# A nanobody against an archaeal CRM domain protein

We start with a nanobody that sits along a strand and an adjoining helix of its target, a CRM domain-containing protein from Archaea. Every structure and binding effect you will meet here is a computed prediction, and none is a laboratory measurement.

Here is the target: MYHMWKNFQDKPEGFNMKSIPSRILKLSADPSMRPTVRVGKSGSTEAIIAELKDQLENRELVKVKANRGIVGNSSERGGLFTSLAIQTGSRLVFQRGNVAVFWSGK

And here is the starting nanobody: QVQLVESGGALVQPGGSLRLSCAASGFTFSSYYMRWYRQAPGKEREWVAGISPGAVVESYEDSVEGRFTISRDDARNTVYLQMNSLKPEDTAVYYCAAAEIVGLRIRLVYWGQGTQVTVSS

In silico complex, binder last:
């Protein structure tokens, strides 16, 4: 498998493991959580990563909402959210449609 | 000789609206991450909202999400904060700040002088 995605082979801590508390899973699925990060236009993911990282330093959970049509189809959205978790060192604990929730693991 | 100059602060009644502006000069505005902070008397300065280069991402503190909107006009080197449904707890000096992204982290580099917003009957 020859690819530019070398960082995907290094799974972030906590994404696939039982270390996610049931409380976190319940909170992450709560539809009333406010999306404090919004992806409004297509462009470099560098800024999204930096903002998400900054918020995760001060919060257990951060909800990201991408506007419809900005982040392609469902496969491309899943790829974006997975990449955000990897690059921020956080765990993707909920994802539905254009919304994803990231856990700091703290 | 970098300058960030906030304007638009005023006294308003609860439920009112204000639009703050922050005019920038002396740097390449379009490549900077812009943020608003506020500081109420006797409190620490707190983050309010942010907007990335190209407006790819906008971000908001929980208590202002849905009420405040950050925007930028790169042609005018200006960032805005539209504040709706204002509450007494929004009373503060509002500061504009410019940040760069270094190592996938936001680093605040420049600060404005602030503009006073007072929400009172």
């Amino acid at each position: 498998m020859y690819h530019m995605w070398k960082n995907f082979q290094d799974k972030p801590e906590g994404f696939n493991m039982k270390s996610i508390p049931s409380r976190i899973l319940k909170l992450s699925a709560d539809p009333s959580m406010r999306p404090t990060v919004r992806v409004g236009k297509s462009g470099s993911t560098e800024a999204i990563i930096a903002e998400l990282k900054d918020q995760l330093e001060n919060r257990e959970l951060v909800k990201v909402k991408a506007n419809r049509g900005i982040v392609g189809n469902s496969s491309e959205r899943g790829g974006l959210f997975t990449s955000l978790a990897i690059q921020t060192g956080s765990r993707l604990v909920f994802q539905r449609g254009n919304v994803a929730v990231f856990w700091s693991g703290k | 000789q970098v300058q960030l100059v906030e304007s638009g602060g005023a006294l308003v009644q609860p439920g009112g609206s204000l639009r703050l502006s922050c005019a920038a000069s002396g740097f390449t505005f379009s490549s900077y991450y812009m943020r608003w902070y506020r500081q109420a008397p006797g409190k620490e300065r707190e983050w309010v909202a942010g907007i990335s280069p190209g407006a790819v991402v906008e971000s908001y503190e929980d208590s202002v999400e849905g009420r405040f909107t950050i925007s930028r006009d790169d042609a005018r080197n200006t960032v805005y904060l539209q504040m709706n449904s204002l509450k007494p707890e929004d009373t503060a000096v509002y500061y504009c700040a410019a940040a760069e992204i270094v190592g996938l982290r936001i680093r605040l580099v420049y600060w404005g002088q602030g503009t006073q917003v007072t929400v009172s009957s």

Numbering runs sequentially along each chain, without an antibody scheme.

Picture two neighboring grips. In one, the binder's Val56 and Glu58 in CDR2, with framework Tyr60, make backbone hydrogen bonds along the target from Thr36 to Lys41. In the other, the binder's CDR3 lays Ile101, Leu104 and Ile106 on the target helix. CDR1 reaches that helix too: Tyr33 meets target Glu51, and Arg35 forms salt bridges with target Glu51 and Asp54.

All changes are in the nanobody. Each mutant is built on the best design so far and compared with it.

## The helix face and the CDR2 loop

Let's begin with I106T. The isoleucine, in CDR3, rests against target Ala50 and Glu51. Predicted affinity falls sharply, and the mutant cannot be placed reliably on the target. Threonine is shorter and more polar, so it probably covers this part of the helix poorly. We keep isoleucine.

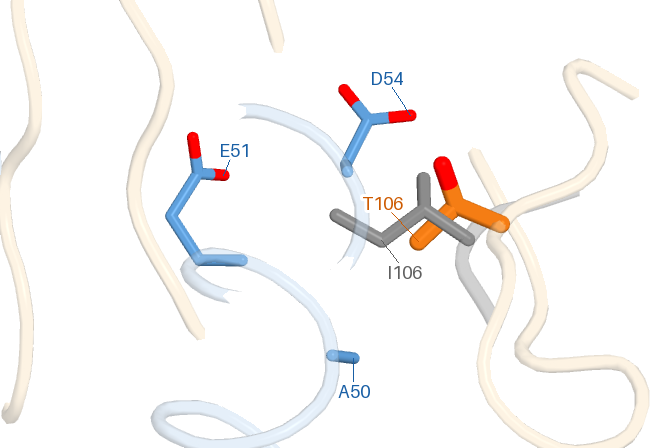
I106T is laid onto the earlier pose, with the old side chain gray, the new one orange, and target Ala50, Glu51 and Asp54 blue. These views use one predicted model apiece and draw its polar contacts as dashes; the text counts only contacts that most of the models share.

Now take V56A with R105T. Val56 bonds through its backbone to target Gly40 and Lys41 and leans on Gly43 and Ile48. Arg105, in CDR3, pairs with target Glu57 but lies near the positive Lys53. Together the changes are predicted to be deleterious. Ala56 loses Ile48 and the bond to Lys41, while Thr105 gives up the salt bridge and only grazes the helix. Either change could be responsible.

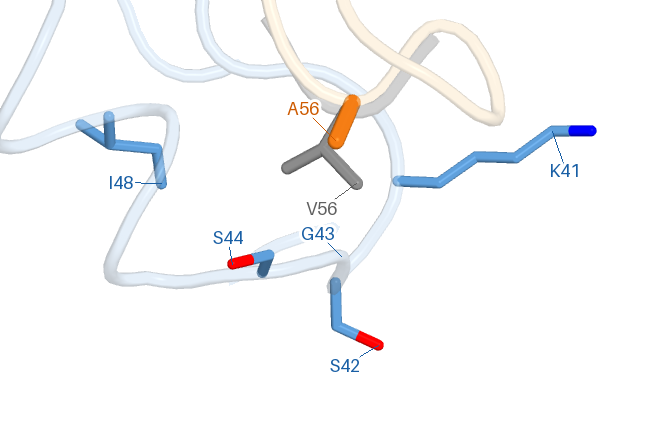
V56A is shown with target Lys41, Gly43 and Ile48.

The next mutant combines Y33K and V57Y. Tyr33 touches and hydrogen-bonds to target Glu51, and Val57, in CDR2, sits against target Ala47 and Ile48. Predicted affinity decreases greatly, with no dependable binding arrangement. Lysine would seem to suit a glutamate, so we might suspect crowding by the new tyrosine, but we cannot separate the two.

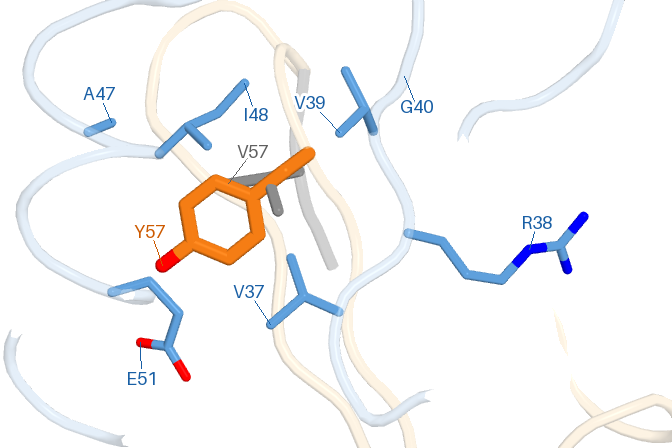
V57Y appears among target Val37, Val39, Ala47, Ile48 and Glu51.

What about A55W with V56W? Ala55 touches target Lys41, and Val56 lies against target Gly43 and Ile48. This pair is predicted to diminish binding severely, and the complex becomes uncertain. Two large rings may simply not fit where the backbones must approach closely enough to bond.

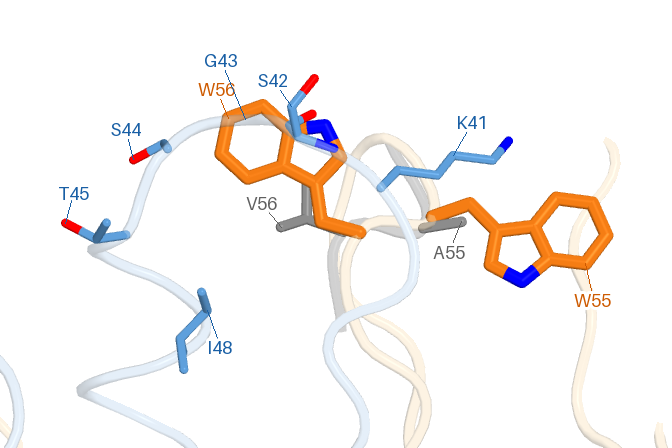
A55W and V56W are overlaid on the earlier pose near target Lys41, Gly43 and Ile48.

One step back along CDR2 we have G54W, at a glycine that only brushes target Lys41. Predicted affinity falls steeply, and no trustworthy pose emerges. So faint a contact doesn't explain that. Glycine allows backbone angles that other residues resist, so perhaps the loop's shape depends on it.

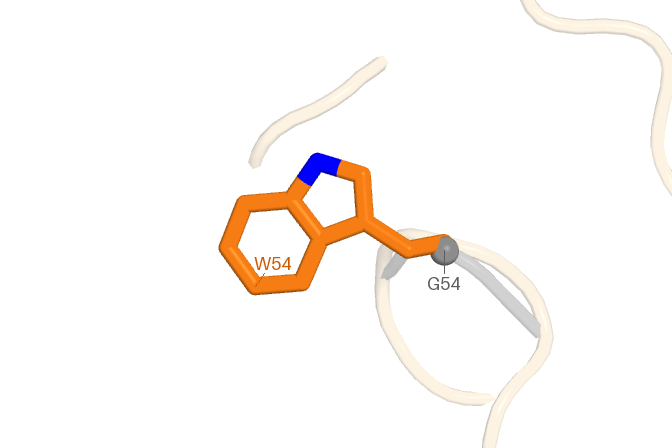
G54W is laid onto the earlier pose, with no target residue close enough to draw.

Consider V56T with R105H, replacing the valine on target Gly43 and Ile48 and the arginine paired with target Glu57. Predicted affinity decreases. Thr56 touches Lys41 but loses its backbone bond there, along with the Ile48 contact, and His105 scarcely reaches the helix. Threonine has nearly valine's shape, so polarity may matter at position 56, though the histidine could contribute. The start remains the best design so far.

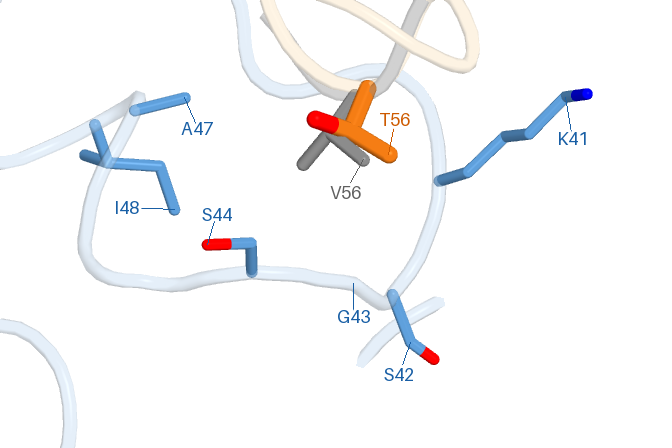
V56T is shown beside target Lys41, Gly43 and Ile48.

## Around the target's Glu51 and the adjoining strand

Here we pair Y33A with R105Q. Tyr33 has its hydrogen bond to target Glu51, and Arg105 lies by target Lys53 and Glu57. The combination is predicted to boost binding. Neither new residue keeps a steady hold on the target, but the binder's Ile106 now also reaches target Asp54. Removing a bulky ring, or a charge near Lys53, may let CDR3 settle differently. We carry both changes forward.

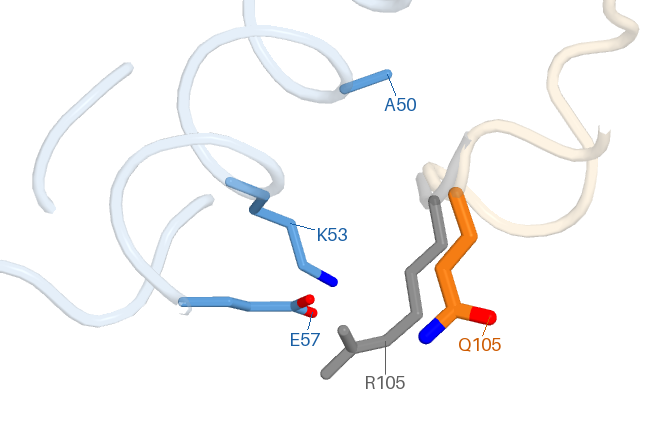
R105Q appears with target Ala50, Lys53 and Glu57.

On that background come V56L and I106R. Val56 still rests on target Gly43 and Ile48, and Ile106 spans target Ala50, Glu51 and Asp54. Predicted affinity falls a long way, leaving no clear placement. Despite the nearby acids, a long, charged arginine may fit badly against the helix, and leucine could also disturb CDR2.

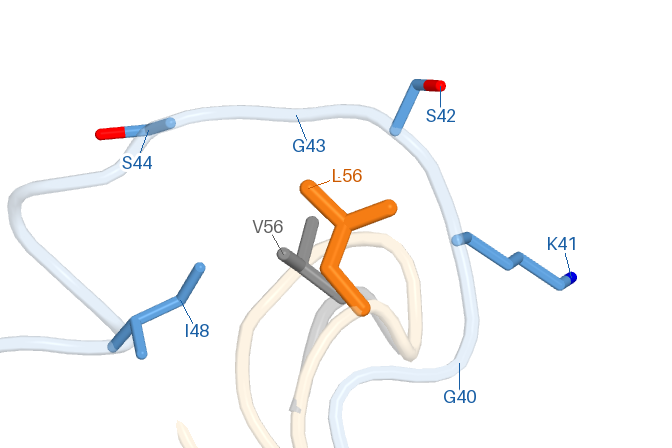
V56L is superimposed on the earlier pose by target Gly40, Lys41, Gly43 and Ile48.

Within CDR3, take I101A with L104M. Ile101 covers target Glu46, Ala47 and Ala50, while Leu104 meets target Glu46 and Ile49. This mutant is predicted to be strongly deleterious, and its position on the target is unresolved. Alanine plausibly leaves a gap over the helix, although the more flexible methionine may share the blame.

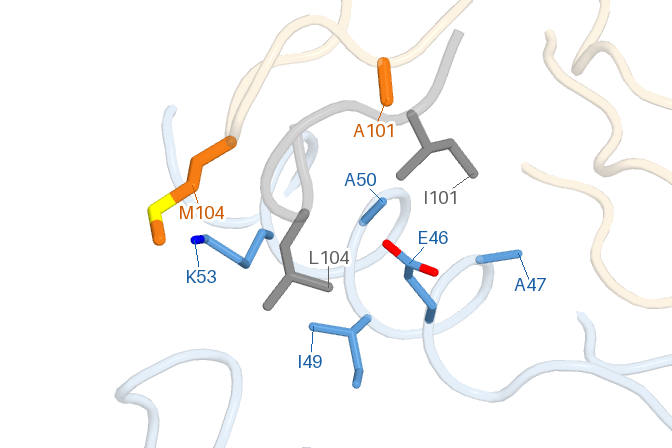
I101A and L104M are laid onto the earlier pose near target Glu46, Ala47, Ile49 and Ala50.

Next is V57D alone. The valine now contacts target Ala47, Ile48 and Glu51. Predicted affinity decreases sharply, and no reliable complex is modelled. The likely trouble is that aspartate brings a negative charge into a largely nonpolar spot, right beside the negative Glu51.

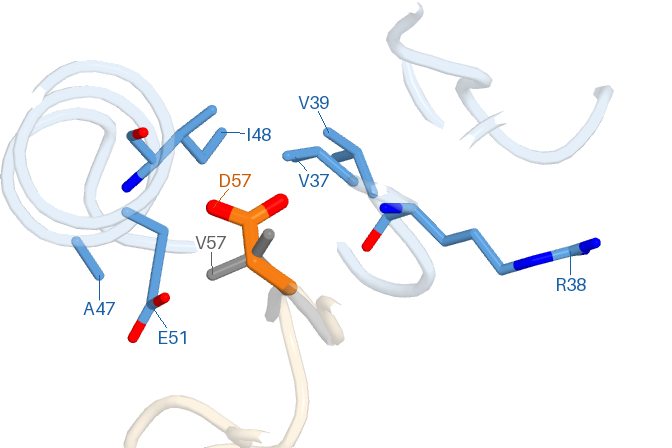
V57D is overlaid on the earlier pose among target Ala47, Ile48 and Glu51.

Along the strand, we have V56Q with E58W. Val56 bonds to the backbone of target Gly40 and Lys41, and Glu58 to that of Arg38. The changes are predicted to diminish binding. Trp58 keeps its bond and spreads over target Arg38, Val39 and Gly40. Gln56 still bonds to Gly40 and Lys41 but leaves Ile48, and the binder's Ala55, Val57 and Ile106 lose their contacts with target Lys41, Glu51 and Asp54, respectively. Added contact on the strand seems to come at a cost elsewhere.

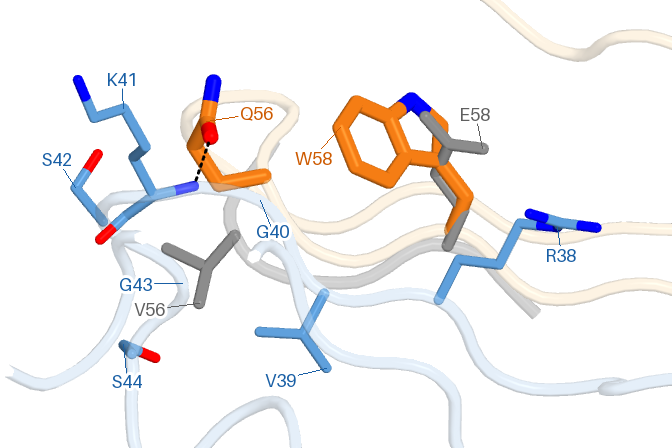
V56Q and E58W are shown along the target from Arg38 to Ser44.

## CDR3 along the helix

Now look at I101V, which takes a single carbon from the side chain lying on target Glu46, Ala47 and Ala50. Predicted affinity falls dramatically, and the mutant has no well-defined pose. Valine is still nonpolar and branched, so reach is the likely issue: the target's alanines are short, and the binder must supply the bulk to meet them.

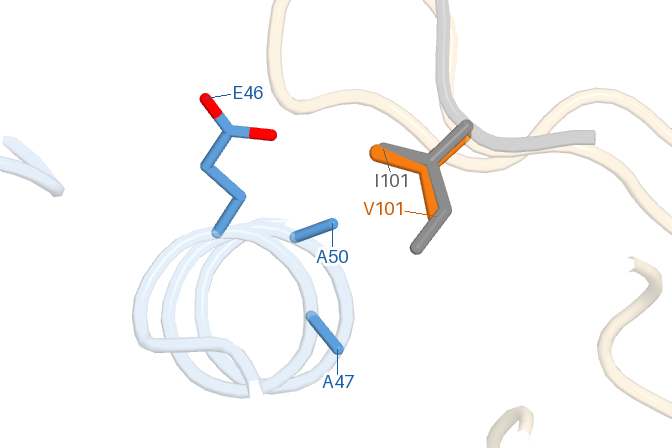
I101V is placed on the earlier pose beside target Glu46, Ala47 and Ala50.

Nearby, G103R replaces a glycine that has no lasting contact with the target. Predicted affinity rises. The arginine makes no lasting contact either, so the contacts offer no explanation. It might restrict the loop's motion or attract the helix's acidic residues from a distance. Arg103 joins Ala33 and Gln105 in the best design so far.

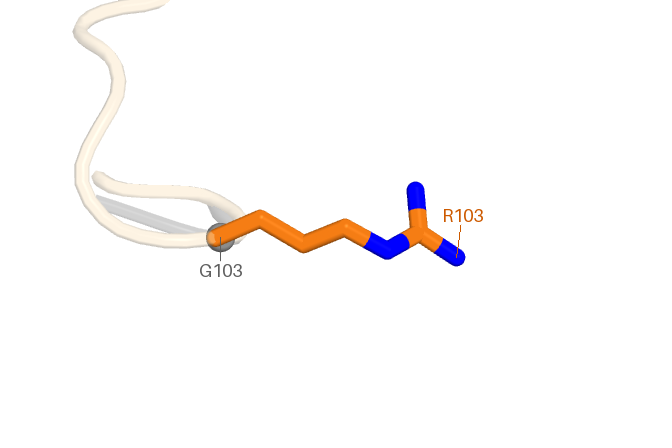
G103R is shown with no target residue near enough to draw.

Then we combine I101Y and Q105H. At this point Ile101 rests on target Ala47 and Ala50, and Gln105 just skims target Ala50 and Lys53. The pair is predicted to be neutral. Tyr101 keeps both alanine contacts and hydrogen-bonds to target Glu51, which the binder's Val57 stops touching, while His105 hardly engages. This fits the idea that position 101 needs enough bulk, in more than one possible shape. Neither change is kept.

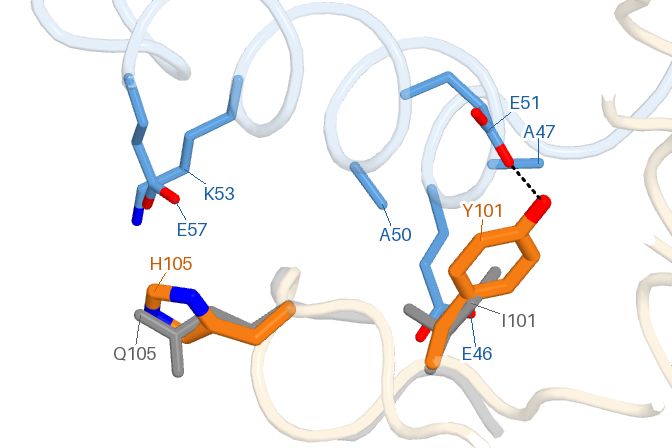
I101Y and Q105H appear with target Ala47, Ala50, Glu51, Lys53 and Glu57.

Q105R puts the original arginine back in place of that lightly touching glutamine. Predicted affinity is essentially unchanged, so glutamine stays. The salt bridge to target Glu57 returns, but so does the closeness to Lys53, and the two may cancel. This also hints that Y33A drove the earlier paired gain, though Arg103 has since altered the background.

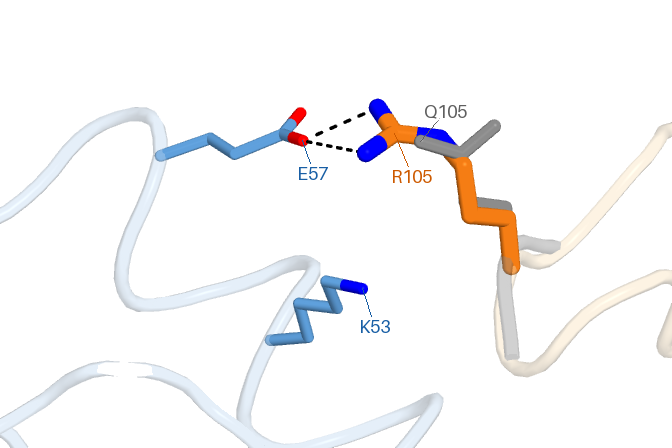
Q105R is shown with target Lys53 and Glu57.

With Q105T, a shorter polar residue replaces the glutamine near target Ala50 and Lys53. The change is predicted to be neutral and is not carried forward. Thr105 hydrogen-bonds to Lys53, and the binder's Val56 picks up target Ser42. A hydrogen bond at the rim probably earns little, because water is an equally good partner there.

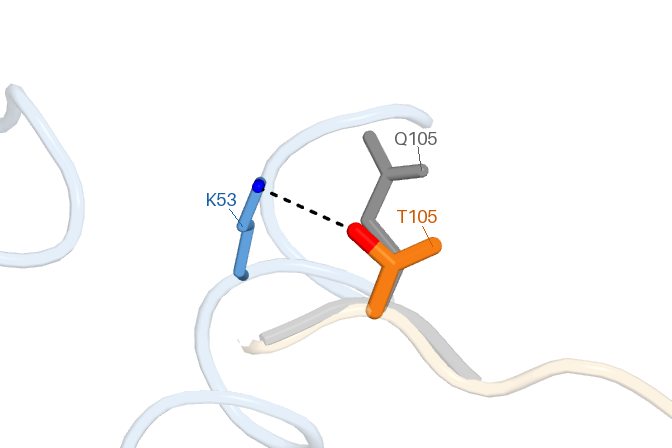
Q105T appears next to target Lys53.

Q105F puts an aromatic ring where the glutamine skirts those same target residues. Here predicted affinity decreases drastically, and the nanobody finds no convincing placement. There is little contact to lose, so perhaps a rigid, wholly nonpolar ring suits this charged edge poorly or reshapes CDR3.

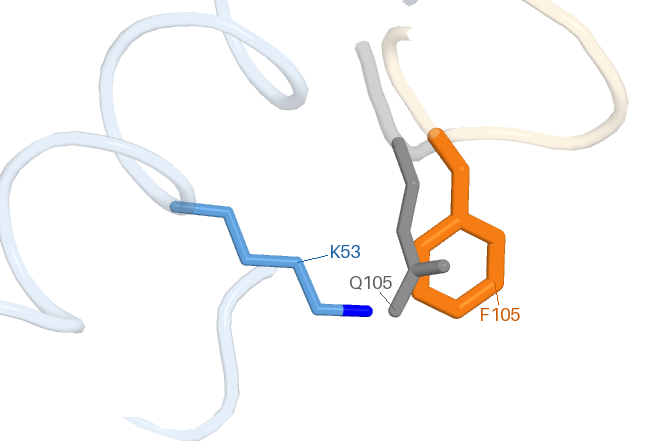
Q105F is laid onto the earlier pose by target Lys53.

## Where CDR1 and CDR2 meet the helix

Back in CDR1, A33L replaces an alanine that makes no consistent contact with the target. The change is predicted to be beneficial. Leu33 lies against target Glu51, and the binder's Ser59 also settles onto that glutamate as Val57 leaves it. Leucine seems to fill space that alanine leaves empty, without the bulk of the original tyrosine. We keep it.

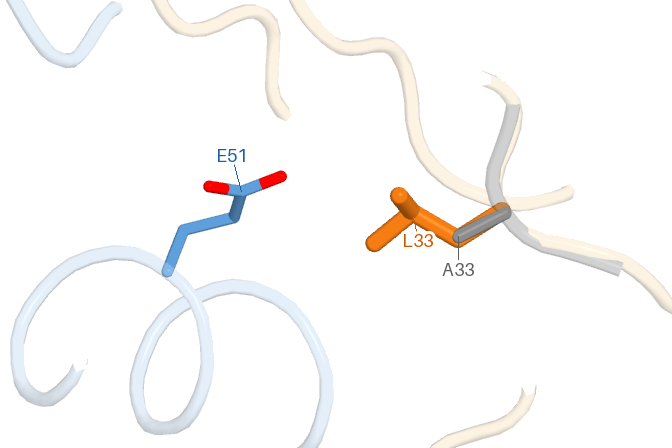
A33L is shown beside target Glu51.

In CDR2, V57F enlarges the residue sitting on target Ala47 and Ile48. Predicted affinity falls. The ring keeps those contacts and adds target Val37, Val39 and Glu51, but the binder's Leu33 loses its hold on Glu51. So a side chain can touch more of the target while apparently displacing a useful neighbor. Valine stays.

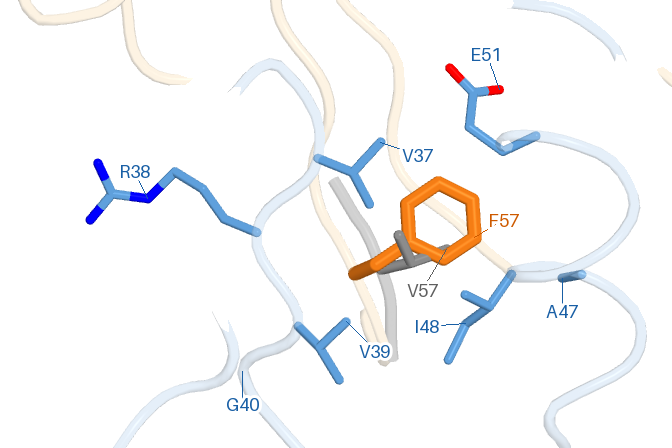
V57F appears among target Val37, Val39, Ala47, Ile48 and Glu51.

## The whole interface

The best design overall carries Y33L, G103R and R105Q relative to the start. Its predicted affinity increases greatly over that of the starting nanobody, and its interface is modelled with confidence.

Here is its sequence: QVQLVESGGALVQPGGSLRLSCAASGFTFSSYLMRWYRQAPGKEREWVAGISPGAVVESYEDSVEGRFTISRDDARNTVYLQMNSLKPEDTAVYYCAAAEIVRLQIRLVYWGQGTQVTVSS

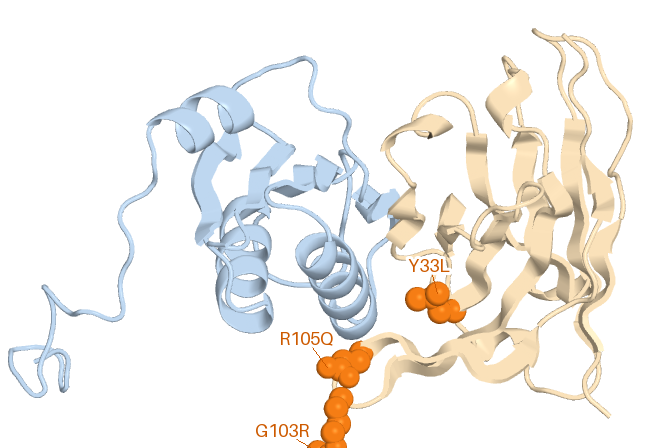
The whole final complex has the target in pale blue, the binder in pale orange, and the side chains that differ from the start as orange spheres.

So what does this target want? Along its strand, the predictions favor backbone pairing through binder positions 56, 58 and 60, with a compact CDR2: glycine at 54 and valines at 56 and 57 against target Ile48. The case for Val56 rests only on paired changes.

On the helix, they favor substantial nonpolar side chains at binder positions 101 and 106, alongside Leu104, which is never varied alone. Around target Glu51, they favor leucine at binder position 33, while the unvaried Arg35 and Ser59 supply a salt bridge and a hydrogen bond. At the binder's periphery, arginine is preferred to glycine at 103 for reasons that remain unclear, and glutamine, threonine and arginine serve about equally at 105.

As for what to avoid in the binder, the predictions argue against large rings at 54 through 57, a negative charge at 57, shorter side chains at 101, threonine at 106 and phenylalanine at 105.